The target is a transglutaminase-like domain-containing protein from an Alphaproteobacteria bacterium, and the binder is a nanobody, numbered straight along the chain shown.

Target sequence: MPVQPTIGRMSLSEAQAYLNGGLVGLDVFQLREGVPPISEALRSGRLRYERRDEEEHWKNIREIWADGFGDCEDLASAIAAELIFFRGHRAELRLFRVRPGLVHAVAVDLTTGEVYDPSRTGGMGAP

Starting nanobody: EVQLVESGGGLVQAGGSLRLSCVASGIISDNPFMAWYRQPPGNERDWVATIFLDDGVSADSVKGRFTVSRDNAKNTLYLQMNSLEPEDTATYYCWDTDSKIWGQGTLVTVSS

Predicted structure:
Amino acid sequence: MPVQPTIGRMSLSEAQAYLNGGLVGLDVFQLREGVPPISEALRSGRLRYERRDEEEHWKNIREIWADGFGDCEDLASAIAAELIFFRGHRAELRLFRVRPGLVHAVAVDLTTGEVYDPSRTGGMGAP
Amino acid sequence: EVQLVESGGGLVQAGGSLRLSCVASGIISDNPFMAWYRQPPGNERDWVATIFLDDGVSADSVKGRFTVSRDNAKNTLYLQMNSLEPEDTATYYCWDTDSKIWGQGTLVTVSS
């Protein structure tokens, strides 16, 4: 039985719900177990943002570290988990359709309003 | 090059409504992330709402009362504020995430 559903078979709302309910939760668990957070490594360039058109697997934090990179869903889920675990904030991943065939993900800190966009240097926050 | 100008603030009684506007000028990216923040007198700026394309999210304190929207043809971000409370008294600022600039702010005063 697959651990994750097939990405291309879900609506945007279903994918967002799955990532927030599943992957973010797994990432929080891994952070609690001592897996290093990725935010600083992403800012320094030790970990990279790389878009993958045919990726059917969303990476958890262990997999991001093992591979050295993640796409926007992977990184946004990890950042949301870091906000939850280290800051105690409400946070989530948000998906949006930029245009037909192109979906992007960000992490939103629902306590402060900061938006972290993994495709930008350092995963940006609010001013 | 990018400038943001907020407007629509003023004095309103509790329970009332206002609509704030933020007009952007200059070269605006296709980035859909714009936000409203507010600064109550003597306090730090607080997040109010953020819009992603046509989809918005609001802080818990204003959820259900404030709605963010945008009109891309006019390069304008809106904040519809309903059921205003005295605690909503603040200077409201528009923020463009991509250019990282603030507007000058528009004052909203809610009287009891």

Every structure and every verdict below comes from computation; nothing has been tested at the bench.

### W95->V in CDR3

What happens when a large aromatic gives way to a small aliphatic? W95 sits in CDR3 of the nanobody and rests against the target's P127, the last residue of the chain shown.

The candidate scores below the starting design, which remains the incumbent. The model no longer places V95 reliably, so no new contact can be read. Valine offers much less surface than tryptophan, which may be why the hold on P127 is not kept.

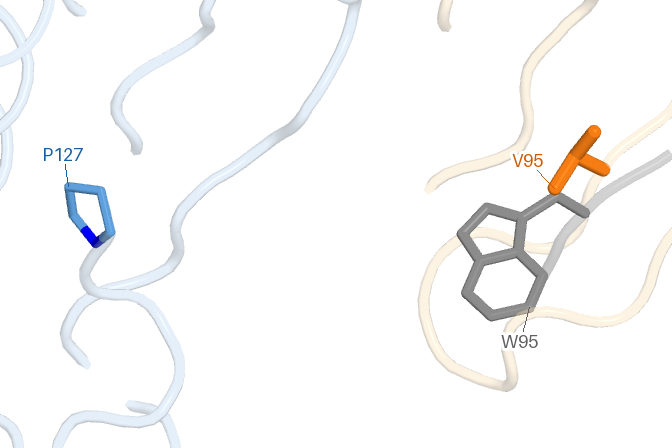
W95->V beside P127 of the target, with the old side chain in gray, the new one in orange and the target in blue. Dashes in these pictures mark polar contacts in a single prediction; the text goes by what most predictions agree on, which may be fewer bonds.

### F33->V in CDR1

Does the same kind of trimming play out alike in CDR1? F33 lies against the target's F96 and V106, and this swap also puts valine in place of an aromatic.

This one is predicted to be helpful, and it becomes the incumbent. V33 still touches F96 and now meets V115 instead of V106. Elsewhere Y37 picks up P127, while L53 loses F96. A smaller hydrophobic side chain probably suits this spot better than a bulky ring.

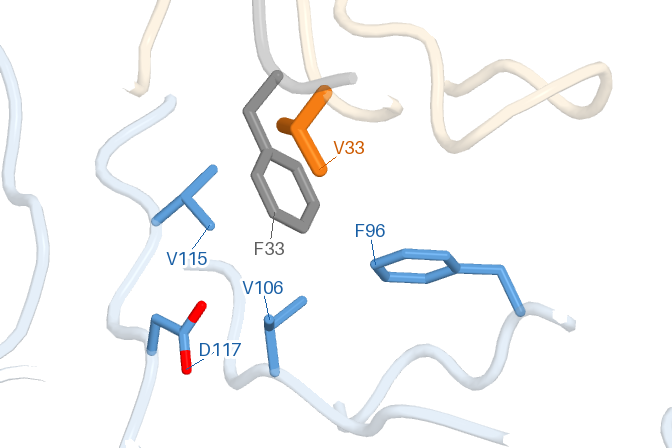
F33->V near F96, V106, V115 and D117 of the target.

### K100->Y in CDR3

Can an aromatic stand in for a lysine? The side chain of K100 hydrogen-bonds to the backbone of the target's M124, and the swap replaces it with tyrosine.

The swap is predicted to destabilize the complex badly, so the incumbent stays. The modelled placement of Y100 cannot be trusted. Tyrosine is bulkier and lacks lysine's charge, so it may not be able to take over that role.

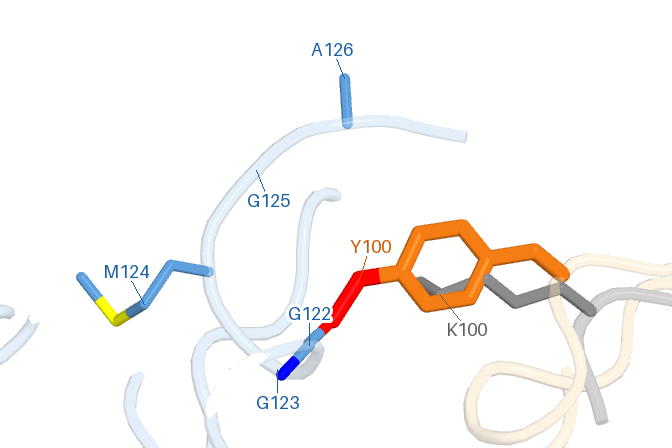
K100->Y beside the target stretch G122 to A126.

### V33->L, F52->P and D98->E together

What if three contact residues change at once? V33 touches F96 and V115. F52, in CDR2, covers R94, F96, V106, V108 and V115. D98, in CDR3, forms a salt bridge with R120.

The candidate scores far below the incumbent, which is kept. None of the three new residues has a dependable placement. Proline has no aromatic ring to spread over the surface F52 covered, a likely part of the trouble, but the three swaps cannot be separated here.

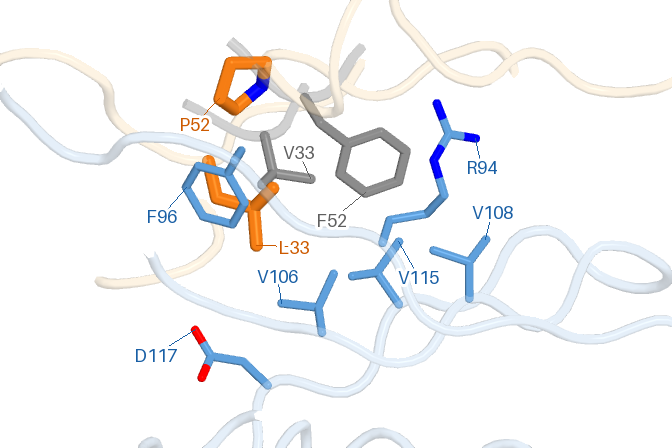
V33->L and F52->P near R94, F96, V106, V108, V115 and D117 of the target.

### T97->V in CDR3

Is a near match in size enough? T97 rests on the target's M124, and valine has almost the same shape without the hydroxyl.

Despite the modest change, the swap is predicted to be very harmful, and the incumbent holds. V97 has no trustworthy placement. The only chemical difference of note is the lost polar group, and the listed contacts do not show why that should cost so much.

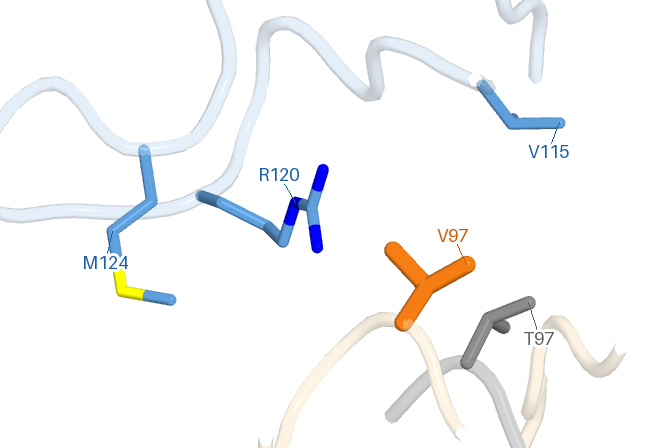
T97->V near V115, R120 and M124 of the target.

### F52->M, V57->I and D98->H together

Could a flexible side chain replace the ring at 52 if its neighbors change too? F52 covers R94, F96, V106, V108 and V115, V57 touches L110, and D98 pairs with R120.

This trio is predicted to be harmless: it lands level with the incumbent, which stays. M52 keeps only R94 and V108, I57 now reaches those same two residues, and H98 hydrogen-bonds to R120 and rests on it. Y37 and T50 gain hydrogen bonds to the backbone of T112 and G113, and L53 regains F96. P32 loses F96, and K63 no longer crowds the like-charged R90. These gains and losses may simply offset one another.

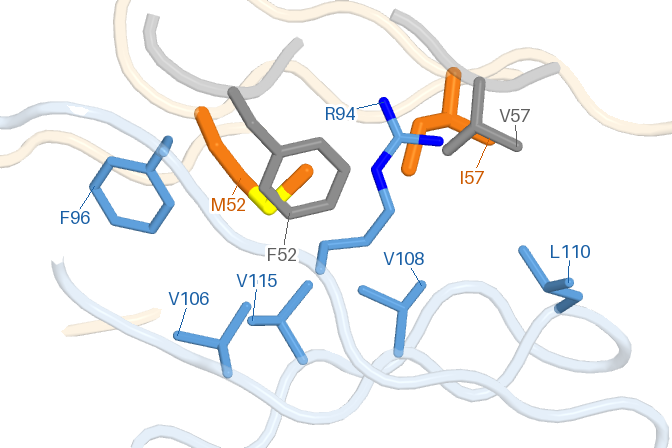
F52->M and V57->I near R94, F96, V106, V108, L110 and V115 of the target.

### F52->H, L53->Y and D98->G together

And if position 52 takes a smaller, more polar ring? F52 has its five contacts, L53 only grazes F96 and R97, and D98 holds R120 by a salt bridge.

The incumbent survives again, since this candidate scores below it. The binder shifts on the target. H52 keeps F96 and V106, and Y53 settles on F96, but G98 makes no lasting contact. Y37 and T50 gain backbone hydrogen bonds to T112 and G113, V57 reaches R94, and P32 loses F96. Glycine has no side chain to pair with arginine, one plausible cost among three joint changes.

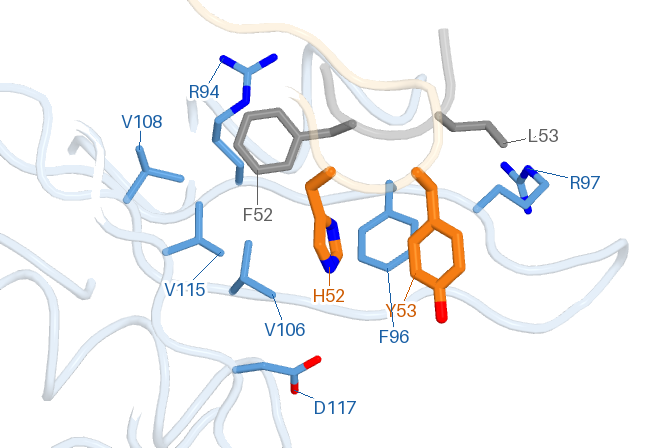
F52->H and L53->Y near R94, F96, R97, V106, V108, V115 and D117 of the target.

### L53->Y in CDR2

What does tyrosine at 53 do alone? L53 makes only glancing contact with F96 and R97.

Neither helpful nor harmful, says the prediction, and the incumbent is unchanged. Y53 does rest on F96 and V98, as a larger aromatic might be expected to do, yet the extra contact brings no clear gain.

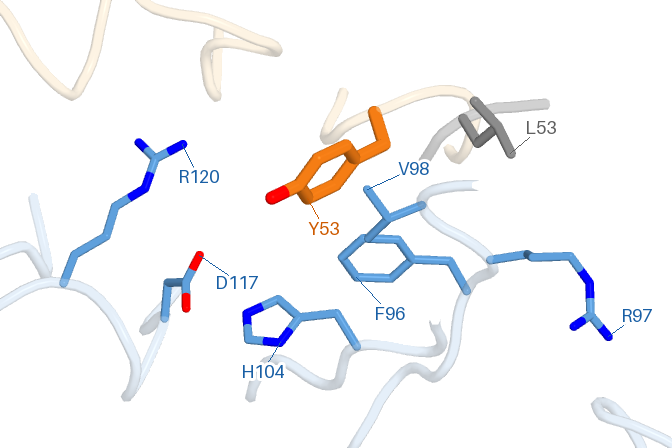
L53->Y near F96, R97, V98, H104, D117 and R120 of the target.

### S29->D, L53->Y and D55->E together

Does that tyrosine fare differently in company? S29, in CDR1, has no lasting contact, L53 grazes F96 and R97, and D55, in CDR2, forms a salt bridge with R94.

The trio is predicted to stabilize the complex, and it becomes the incumbent. Y53 now touches F96, V98 and H104 and hydrogen-bonds to D117. E55 rests on F96 in place of the R94 pairing, and D29 still touches nothing steadily. Y37 and T50 gain hydrogen bonds to the backbone of T112 and G113, and K63 moves clear of R90, while P32 loses F96 and Y37 loses P127. Tyrosine can offer both a ring and a hydroxyl, which may help, but the gain belongs to the set.

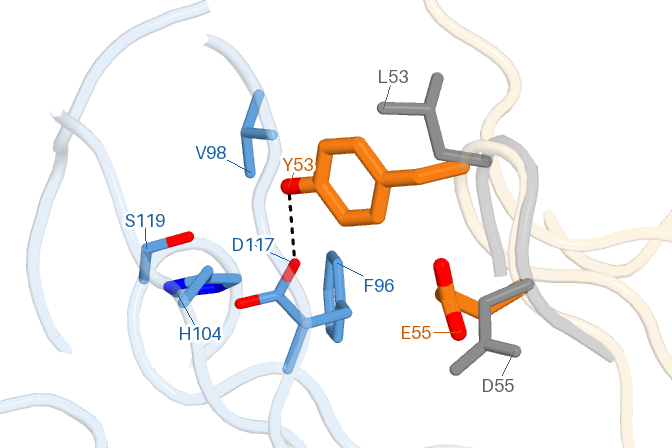
L53->Y and D55->E near F96, V98, H104, D117 and S119 of the target, with the old binder laid onto the new pose.

### Y53->D in CDR2

Can a charge do the work of that ring? Y53 touches F96, V98 and H104 and bonds to D117, and aspartate would give up the aromatic surface.

The candidate scores neither above nor below the incumbent to any real degree, so nothing is carried forward. D53 forms a salt bridge with R97 and the pose shifts. V33 trades V115 for F96, V57 gains L110, the Y37 and T50 backbone bonds disappear, and K63 again sits near R90. The new charge pair may make up for the lost contacts.

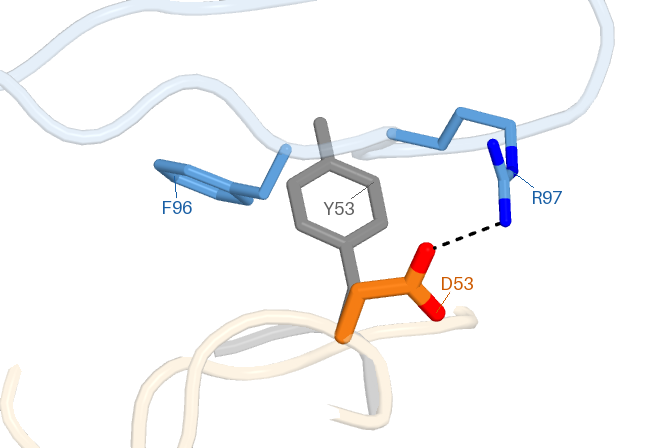
Y53->D near F96 and R97 of the target, with the old binder laid onto the new pose.

### E55->D in CDR2

How much does one methylene matter? E55 rests on F96, and aspartate carries the same charge on a shorter side chain.

Shortening it is predicted to be harmful, and the incumbent stays. D55 does form a salt bridge with R94, but the contact with F96 is gone. The longer glutamate may be better able to reach across F96.

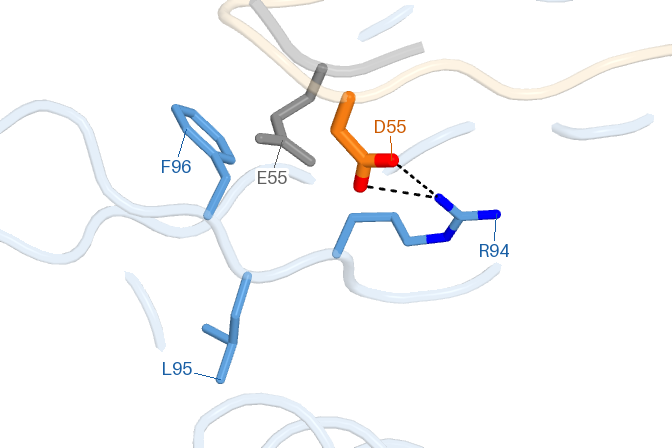
E55->D near R94, L95 and F96 of the target.

### P32->S in CDR1

Does a residue without a steady contact still count? P32 has none in the incumbent, and the swap brings in small, polar serine.

It scores above the incumbent and replaces it. S32 merely brushes R120, so the contacts say little about why.

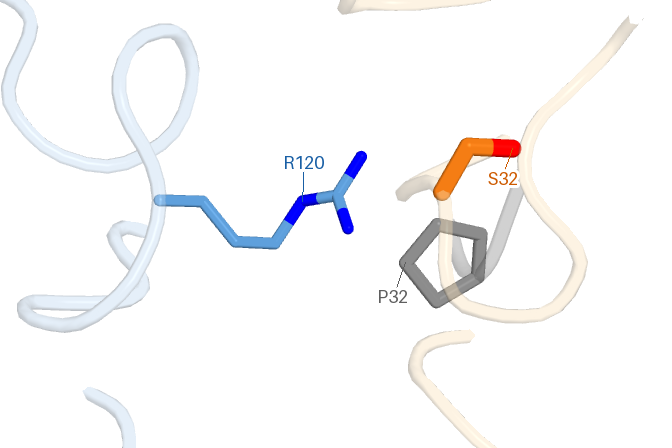
P32->S beside R120 of the target.

### F52->Y in CDR2

Would a hydroxyl on the ring at 52 matter? F52 still covers R94, F96, V106, V108 and V115.

Apparently not much: the swap is predicted to be harmless, and the incumbent is retained. Y52 keeps all five contacts, though E55 loses its salt bridge with R94. Keeping the aromatic ring is the likely reason so little changes.

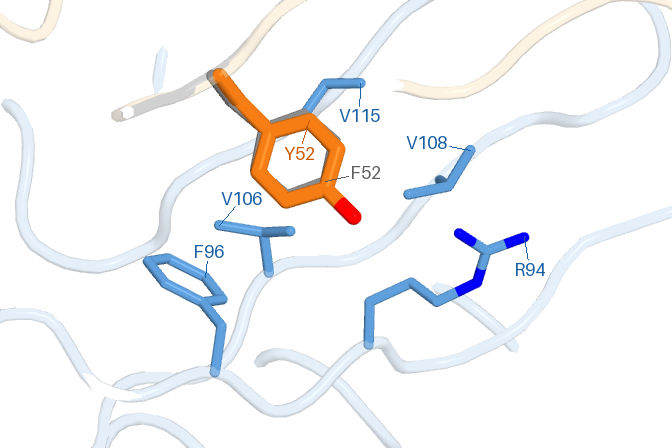
F52->Y near R94, F96, V106, V108 and V115 of the target.

### E55->Y in CDR2

Could position 55 use an aromatic instead of an acid? E55 now both pairs with R94 and rests on F96.

The swap is predicted to destabilize the complex severely, leaving the incumbent in place. Y55 has no reliable placement. Tyrosine carries no negative charge to pair with R94, a probable part of the loss.

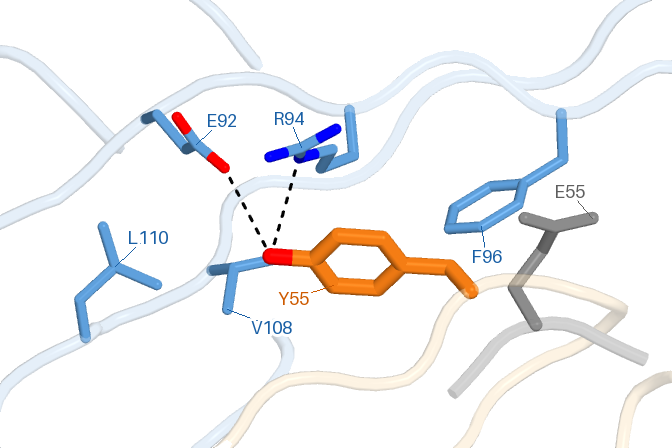
E55->Y near E92, R94, F96, V108 and L110 of the target.

### F52->I in CDR2

Is greasiness alone enough at 52? F52 has its five contacts, and isoleucine is hydrophobic but not aromatic.

The candidate falls far below the incumbent, which stands. I52 keeps only F96 and V115. Three contacts elsewhere go too: D29 with R120, T50 with V115, and Y53 with D117. The smaller side chain probably cannot cover the same patch.

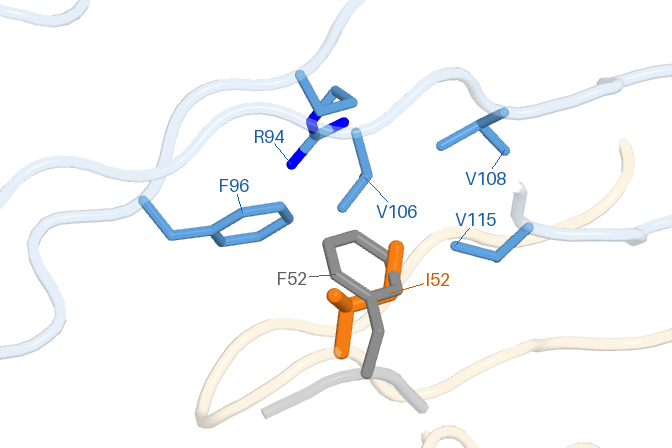
F52->I near R94, F96, V106, V108 and V115 of the target.

### F52->M in CDR2

And a longer, flexible side chain, this time with no partner swaps? F52 covers the same five residues, and methionine replaces it.

By itself, the swap is predicted to be strongly harmful, and the incumbent remains. M52 holds only F96. W95 gains P127, but D29 loses R120, T50 loses V115 and Y53 loses H104. Methionine lacks the flat ring, which fits the lost coverage.

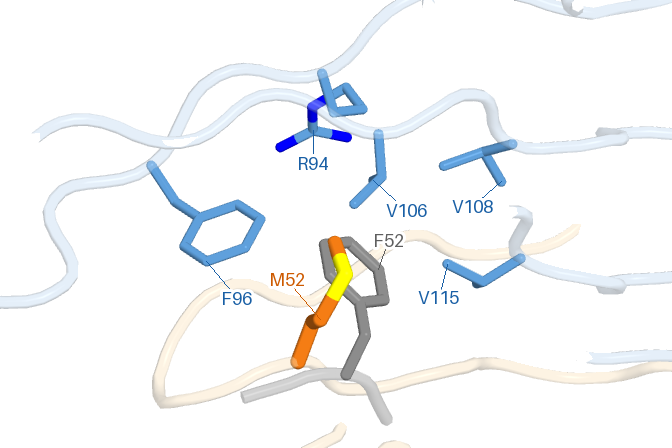
F52->M near R94, F96, V106, V108 and V115 of the target.

### Where the design ends up

The P32->S candidate is the overall best, scoring far above the starting design. It carries S29->D, P32->S, F33->V, L53->Y and D55->E.

Final nanobody: EVQLVESGGGLVQAGGSLRLSCVASGIIDDNSVMAWYRQPPGNERDWVATIFYDEGVSADSVKGRFTVSRDNAKNTLYLQMNSLEPEDTATYYCWDTDSKIWGQGTLVTVSS

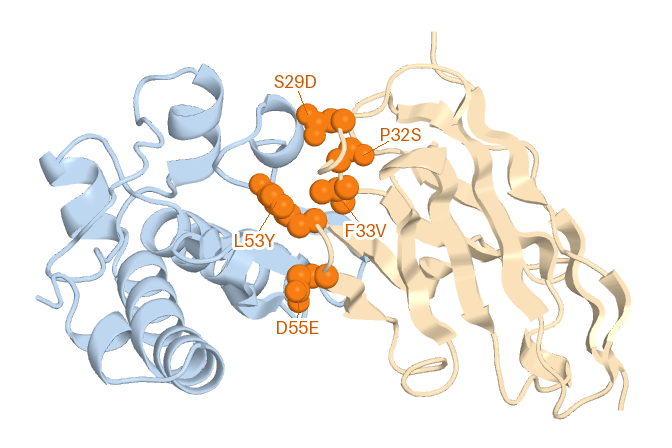
The whole final complex, with the target in pale blue, the binder in pale orange and the side chains that differ from the start as orange spheres.

### What this target wants from a binder

The predictions favor a hydrophobic center with acids around it. The target offers F96, V106, V108 and V115, with R90, R94 and R120 close by.

Position 52 carries the center and wants a phenylalanine or tyrosine. Isoleucine and methionine alone do badly, although methionine passed in an earlier trio. At 33, valine beats phenylalanine; leucine appeared only in a failed trio, so its own effect is unknown.

Position 55 favors glutamate, which can meet both R94 and F96; aspartate is worse and tyrosine much worse. Position 53 is more forgiving: tyrosine belongs to the winning set, but aspartate does about as well.

Acids at 29, 60 and 98 face R120, R90 and R120. D60 was never varied, D29 came only in a group, and D98 changed only alongside others, so their separate worth is unproven. Serine at 32 is favored for reasons the contacts leave open.

In the framework, W47 covers L110, T112 and G113, while Y37 and T50 of CDR2 bond to the target's backbone; none was tested. In CDR3, the predictions advise against W95->V, and more strongly against T97->V and K100->Y.